The target was primosomal replication protein N from Gammaproteobacteria: MIVSQENCLVLIGEVVRTPKQSTSPAGISHSQFSIDHKSIQNEAGMNRQAFVRIQVVATGDLSHLTRELIAGNVVKVTGFINRHESRNGNPLLALHAQQIEMIN

The starting binder was a nanobody, numbered sequentially along its chain: QLQLQESGPGLVKPSETLSLTCTVSGGSIGILDYVWGWIRQPPGKGLEWIGHIYASGRTGYNPSLENRVTISVDTSKNQFSLKLSSVTAADTAVYYCARNDSASKRRRSVDFDYRGQGTLVTVSS

Predicted structure:
């Protein structure tokens, strides 16, 4: 059975703090930061406030470009969702960035 | 399709400030992958790199011009600009705005991925 490969999230949010740069044991560059999204959405005909903080992961060349980001920047991140485990072992979602656009 | 369009006065008096705006369409100036630059070509001479700017506002300038140059970016208007102060007749040139890859070593050169059509600015009394 063939399953669709579609997995796309576009989210606008405010950078919480300066991205953290790292290198995996395999030598692959990574950048991690969080964004705060706030919006008002229509759900079943009613207004719903949406508040979410999500971790963004940038890999490879894109990770180096995130050095331009600081807390308070507003960004639009296009990418895919994958599971990410926190230090506490709790499952978290991460937005793996394919493109980052500064909006401010 | 990405397009870059220069705009601003075509005539500037000596000692005044040359001011140009580049309007970007068909693409976003905020995408981190790119850097945005200004170059010029004086009559009968080669191209000269003036400087560049990132979406973040971080800049780099040609050392020969850096005390007179300011480049700025407005991501909300999808524009970036050039101000060149204290102009003389030597600043008469065709001015181009341009885009390069942020990781490219060509950031400080005249060999850009995309370039506007250019606008002539004449410095004259």
């Amino acid at each position: 059975m063939i399953v669709s490969q579609e997995n796309c999230l576009v989210l606008i949010g405010e950078v919480v703090r300066t991205p953290k740069q790292s290198t995996s044991p395999a030598g692959i560059s990574h950048s991690q930061f969080s964004i705060d999204h706030k919006s008002i959405q229509n759900e079943a005909g009613m207004n719903r406030q949406a508040f979410v903080r999500i971790q963004v992961v940038a890999t490879g060349d894109l990770s180096h470009l995130t050095r331009e980001l600081i807390a308070g920047n507003v960004v639009k991140v296009t990418g895919f969702i994958n599971r990410h485990e926190s230090r506490n072992g709790n499952p978290l979602l991460a937005l793996h960035a394919q493109q980052i656009e500064m909006i401010n | 399709q990405l397009q870059l369009q220069e705009s601003g006065p075509g005539l500037v008096k000596p000692s005044e400030t040359l001011s140009l705006t580049c309007t970007v369409s068909g693409g976003s100036i905020g995408i981190l992958d790119y850097v945005w630059g200004w170059i010029r070509q004086p009559p009968g001479k080669g191209l000269e790199w003036i400087g560049h700017i990132y979406a973040s506002g971080r800049t780099g300038y040609n050392p020969s011009l850096e005390n007179r140059v300011t480049i700025s970016v407005d991501t909300s208007k999808n524009q970036f600009s050039l101000k060149l102060s204290s102009v003389t007749a030597a600043d008469t040139a065709v001015y181009y705005c341009a885009r390069n890859d942020s990781a490219s070593k060509r950031r400080r050169s005249v060999d850009f991925d995309y370039r506007g059509q250019g606008t002539l600015v004449t410095v004259s009394s």

All structures and outcomes below were computed predictions rather than measurements.

The first step, Ile29Val in the binder's CDR1, was predicted to boost affinity for the target. Neither isoleucine nor the slightly smaller valine made steady contact with the target, so the contacts did not explain the gain. The variant became the current lead, the basis for the next swap.

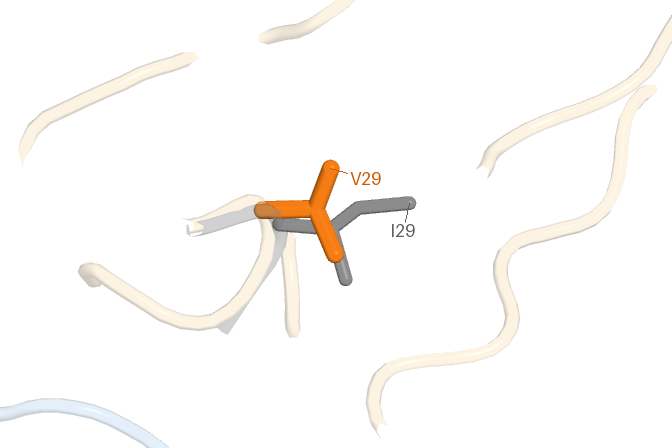
Ile29Val, with the old side chain in gray and the new in orange; target residues, blue in other close-ups, were too distant to be drawn. In every panel, a dashed line is a polar contact in that particular model; a bond that most other predictions lack is treated as absent in the text.

Ser102Ala, in CDR3, was modelled as affinity-enhancing. Serine had only grazed the target's Leu65, whereas alanine rested against it, and the binder's neighboring Ala103 gained contact with target Asp61. Removing a polar hydroxyl probably made a better match for the nonpolar leucine. The swap joined Val29 in the current lead.

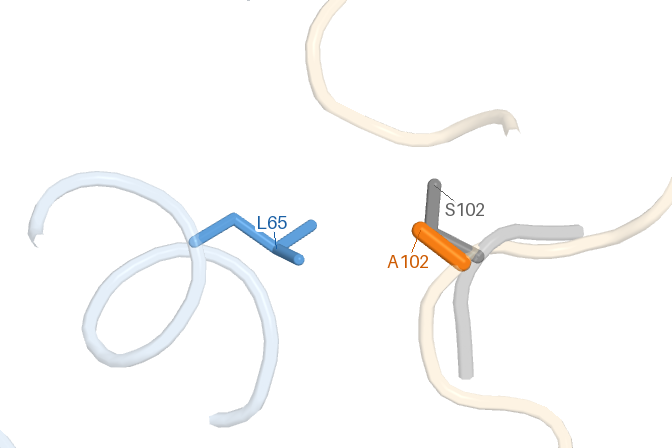
Ser102Ala beside the target's Leu65.

As far as predicted binding went, Leu32Trp in CDR1 was severely detrimental. Leucine had nestled among the target's Leu65, Leu69, Ile100 and Met102 while sharing a backbone hydrogen bond with Ile100. With tryptophan, the binder could not be placed reliably on the target. The indole was presumably too large for this hydrophobic site, and leucine stayed.

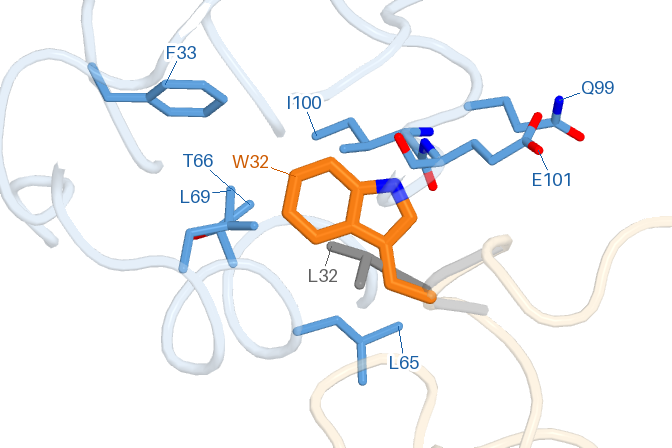
Leu32Trp laid onto the earlier design's pose, among target residues including Phe33, Leu65, Leu69 and Ile100.

Swapping in Asp33Arg, also in CDR1, made the nanobody a stronger predicted binder. Aspartate had lightly touched the target's Leu62 and Leu65; arginine also reached target Asp61 and Gln98, though all its contacts were glancing. Replacing a negative charge with a positive one near Asp61 may have helped, but no salt bridge appeared. Arg33 was carried forward with Val29 and Ala102.

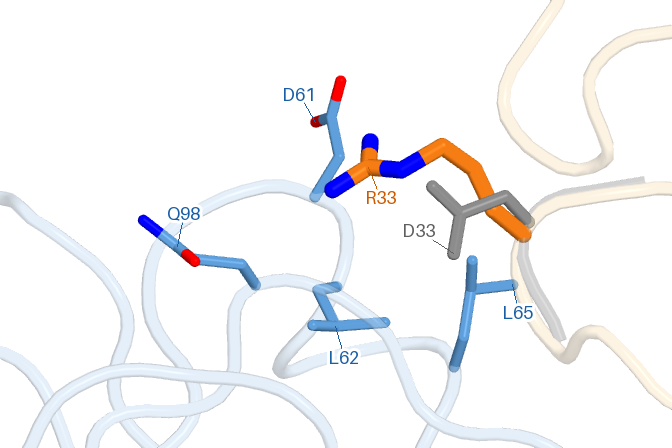
Asp33Arg with the target's Asp61, Leu62, Leu65 and Gln98.

The main point about Ser56Thr, in CDR2, was that it left the predicted interaction about as strong as before. Threonine preserved both the hydrogen bond and the close fit that serine had with the target's Glu68, as might be expected from its similarly placed hydroxyl. Elsewhere, binder Tyr54 settled against target Leu65, while binder Ser28 lost its packing with target Glu101. The swap was not adopted.

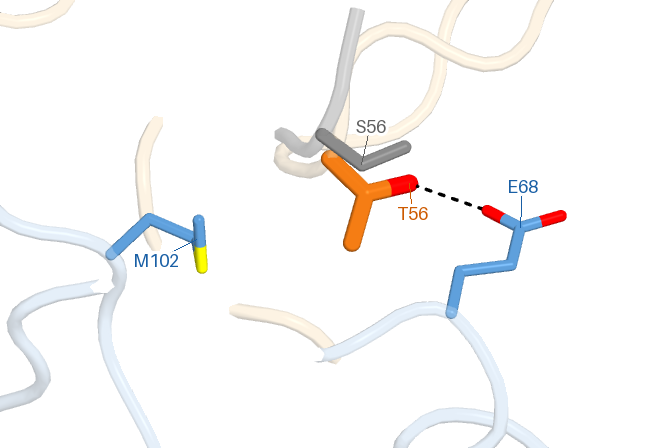
Ser56Thr near the target's Glu68 and Met102.

Ser28His, in CDR1, counted as a loss for predicted binding. Histidine still lay against the target's Glu101 but lacked serine's hydrogen bond to it, suggesting that the small hydroxyl was better placed to meet this acidic residue. The binder's framework residue Thr75 also moved its hydrogen bond from the backbone of target Ile103 to target Asn104. The current lead kept serine.

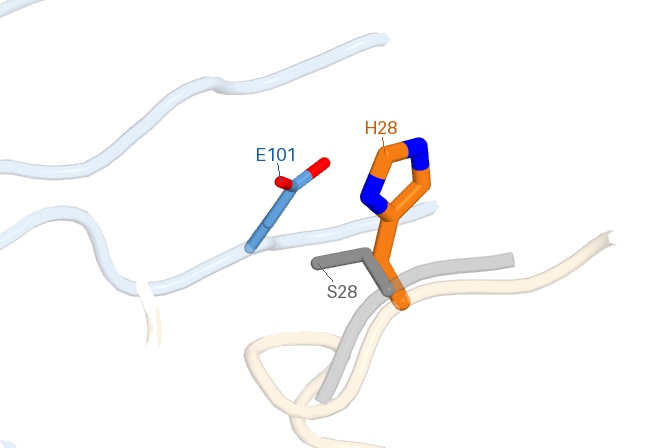
Ser28His beside the target's Glu101.

The Arg58Lys swap in CDR2 was predicted to spare affinity for the target. Lysine maintained the salt bridge to target Glu68, although the binder's Ser56 lost its hydrogen bond to that glutamate. Either positively charged side chain thus seemed able to serve here. With no clear advantage from the change, arginine remained.

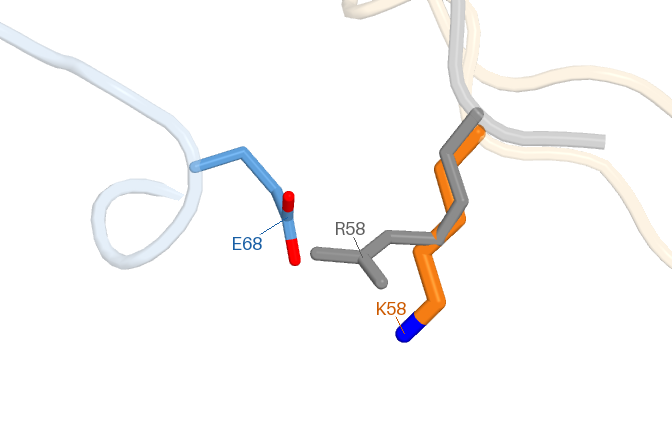
Arg58Lys with the target's Glu68.

Ala103Ser, in CDR3, was modelled as affinity-neutral. Both small side chains sat against the target's Asp61. In the variant, binder Arg33 gained packing with target Leu62 and a hydrogen bond to the backbone of target Gln98, while binder Thr75 lost its bond to target Ile103. These changes may have offset one another, and the swap was left out.

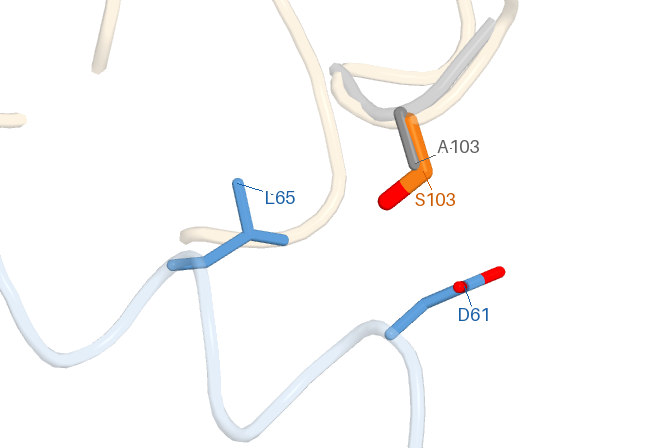
Ala103Ser near the target's Asp61 and Leu65.

For binding the target, Leu32Gln was predicted to be highly detrimental. In the current lead, this leucine lay against the target's Leu65, Thr66, Glu68, Ile100 and Met102, spanning helix and strand. The glutamine variant yielded no dependable binding arrangement. Because glutamine is close to leucine in size, the likely cost was burying a polar amide among largely nonpolar neighbors. Leucine was retained.

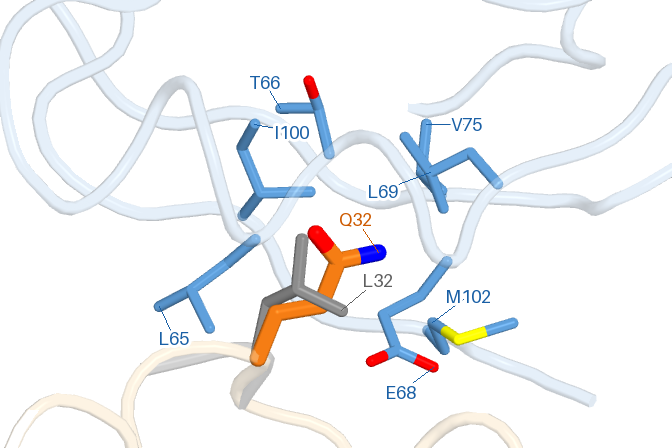
Leu32Gln laid onto the earlier design's pose, among target residues including Leu65, Thr66, Glu68, Ile100 and Met102.

Introducing Tyr54Phe in CDR2 left the nanobody an about equally good binder in the prediction. Tyrosine had merely brushed the target's Glu68, and phenylalanine had no consistent target contact. The phenolic hydroxyl therefore appeared to contribute little, and the current lead was unchanged.

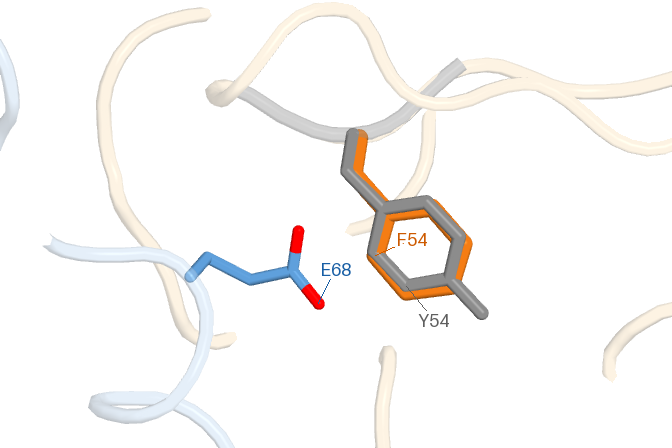
Tyr54Phe with the target's Glu68.

The thing to note about Ser56Asn was that it weakened the computed interaction. Asparagine still formed a hydrogen bond to the target's Glu68 but no longer fitted against it. Since serine and threonine each made both contacts, the position seemed to favor the snug approach of a short hydroxyl side chain over a hydrogen bond alone. The swap was dropped.

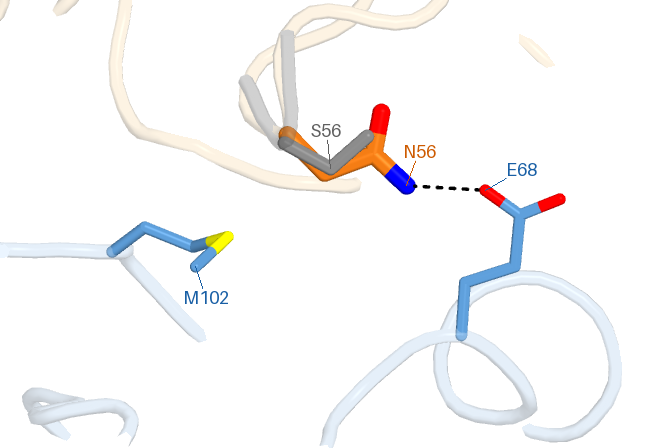
Ser56Asn near the target's Glu68 and Met102.

Phe112Pro, in CDR3, could be called neutral for predicted binding. Neither residue engaged the target steadily. Proline removes an aromatic ring and restricts the backbone, but this part of the loop apparently tolerated both changes. The current lead kept phenylalanine.

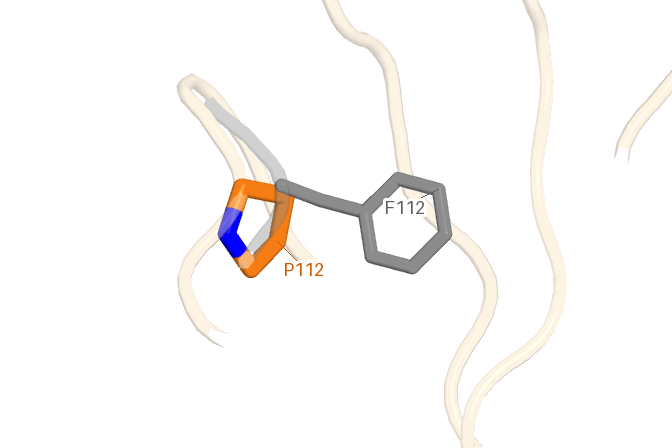
Phe112Pro, with no target residue close enough to be drawn.

In the next step, Phe112Ala likewise spared predicted affinity. Alanine also made no lasting target contact, which supported the inference that recognition did not depend on the ring at this position. It was not carried forward.

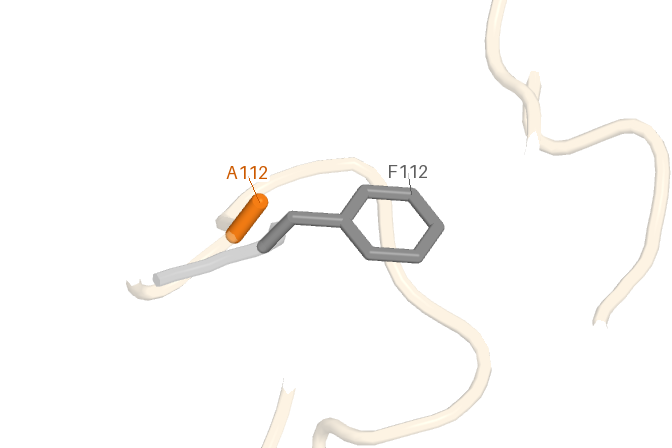
Phe112Ala, with no target residue within drawing distance.

Gly30Ala, in CDR1, was modelled as affinity-reducing. The backbone hydrogen bond with the target's Met102 survived, but binder Ser28 no longer rested on target Glu101, and binder Thr75 lost its bond to the backbone of target Ile103. Even a methyl group may have disturbed the way the loop lay along the target's strand. Glycine stayed.

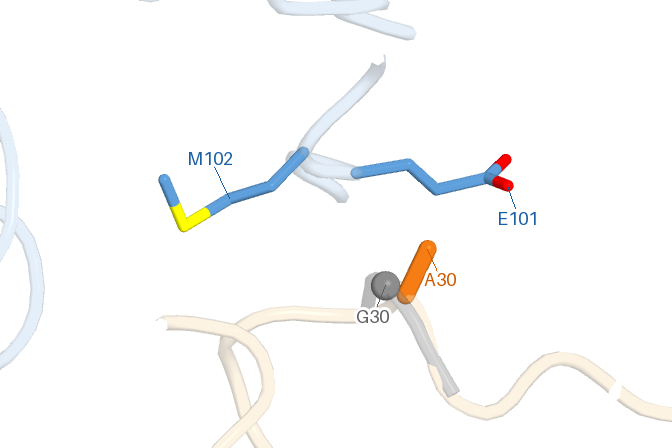
Gly30Ala beside the target's Glu101 and Met102.

In terms of expected binding, Leu32Tyr was strongly detrimental. Whereas leucine had fitted between the target's Leu65 on the helix and Ile100 and Met102 on the strand, the tyrosine variant could not be positioned with confidence. Its ring and hydroxyl plausibly combined the two drawbacks suspected for tryptophan and glutamine, bulk and polarity. The swap was set aside.

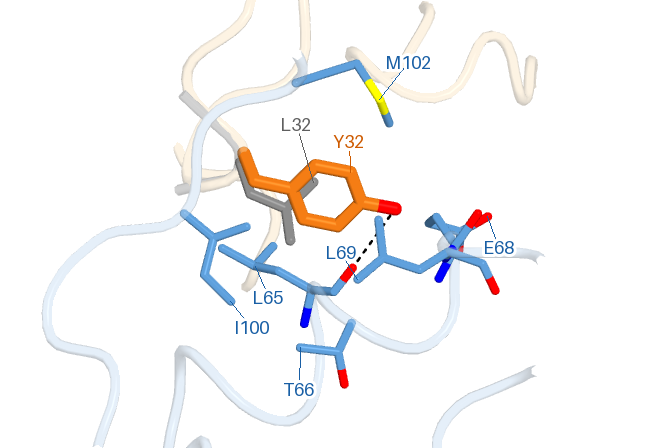
Leu32Tyr laid onto the earlier design's pose, with the target's Leu65, Thr66, Glu68, Leu69, Ile100 and Met102.

Swapping in Val35Ile, in CDR1, gave a binder of about the same predicted strength. Neither side chain held a contact with the target, so the extra carbon presumably had nothing to add to the interface. Valine remained in the current lead.

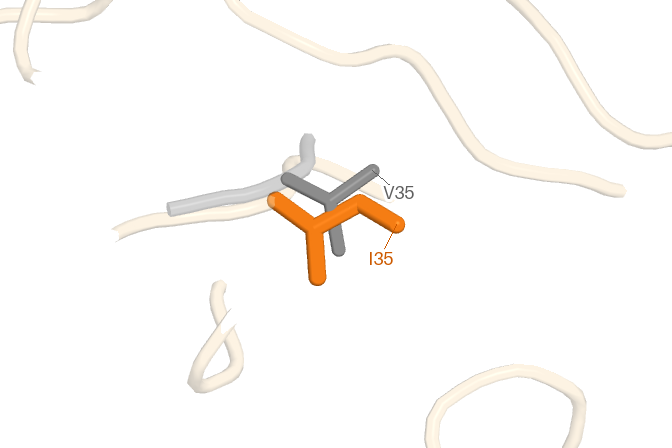
Val35Ile, with no target residue near enough to be shown.

The essential point about Gly30Tyr was that it greatly weakened the predicted interaction. Tyrosine kept the backbone hydrogen bond with target Met102 and itself leaned on target Glu101. As with alanine, however, binder Ser28 lost its packing against Glu101, and binder Thr75 its bond to target Ile103. Those shared losses did not explain the larger penalty, which may have reflected greater crowding by the ring. The swap was not kept.

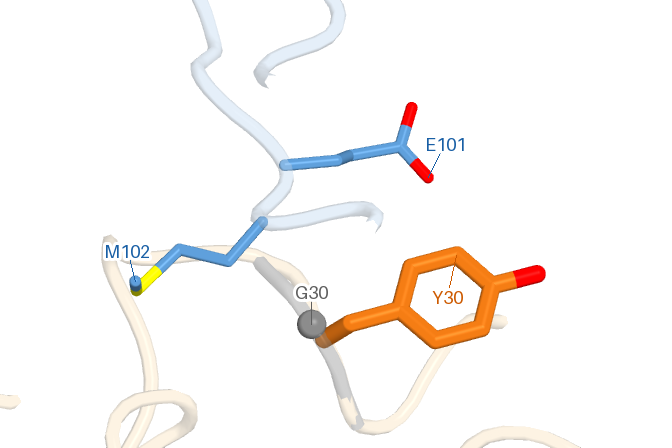
Gly30Tyr beside the target's Glu101 and Met102.

The best design in the series carried Ile29Val + Asp33Arg + Ser102Ala. It ranked far above the start in predicted binding, and its interface was modelled with moderate confidence. Its sequence was: QLQLQESGPGLVKPSETLSLTCTVSGGSVGILRYVWGWIRQPPGKGLEWIGHIYASGRTGYNPSLENRVTISVDTSKNQFSLKLSSVTAADTAVYYCARNDAASKRRRSVDFDYRGQGTLVTVSS

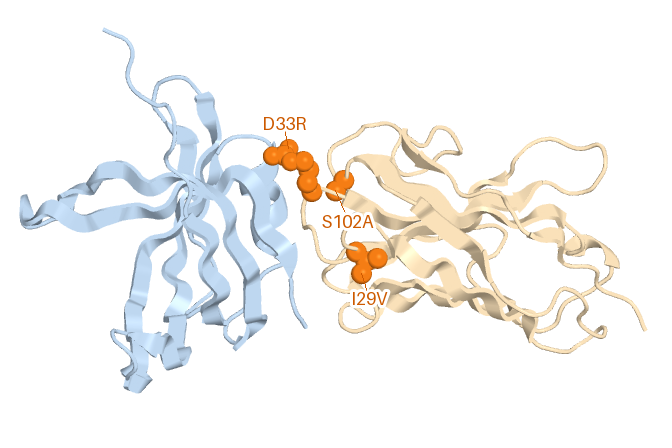
The whole final complex, with the target in pale blue, the binder in pale orange and the side chains of Ile29Val + Asp33Arg + Ser102Ala as orange spheres.

The predictions favored a binder whose CDR1 lay along the target's strand, with backbone hydrogen bonds from binder Gly30 and Leu32 to target Met102 and Ile100, and with binder Ile31 against target Gln99 and Glu101. Binder position 30 did best without a side chain, and position 32 with an aliphatic leucine tucked between strand and helix. Around this core, the target's acidic residues were best met by short hydroxyls and positive charges: serine at binder position 28 for Glu101, and serine or threonine at 56 with arginine or lysine at 58 for Glu68.

The predictions also preferred alanine at binder position 102 against target Leu65, arginine at 33 near target Asp61 and, for reasons the contacts did not reveal, valine at 29. Binder positions 35, 54, 103 and 112 tolerated the swaps tried. The changes to avoid were, above all, aromatic or polar side chains at 32 and bulk at 30, where even alanine carried a predicted cost, along with histidine at 28 and asparagine at 56.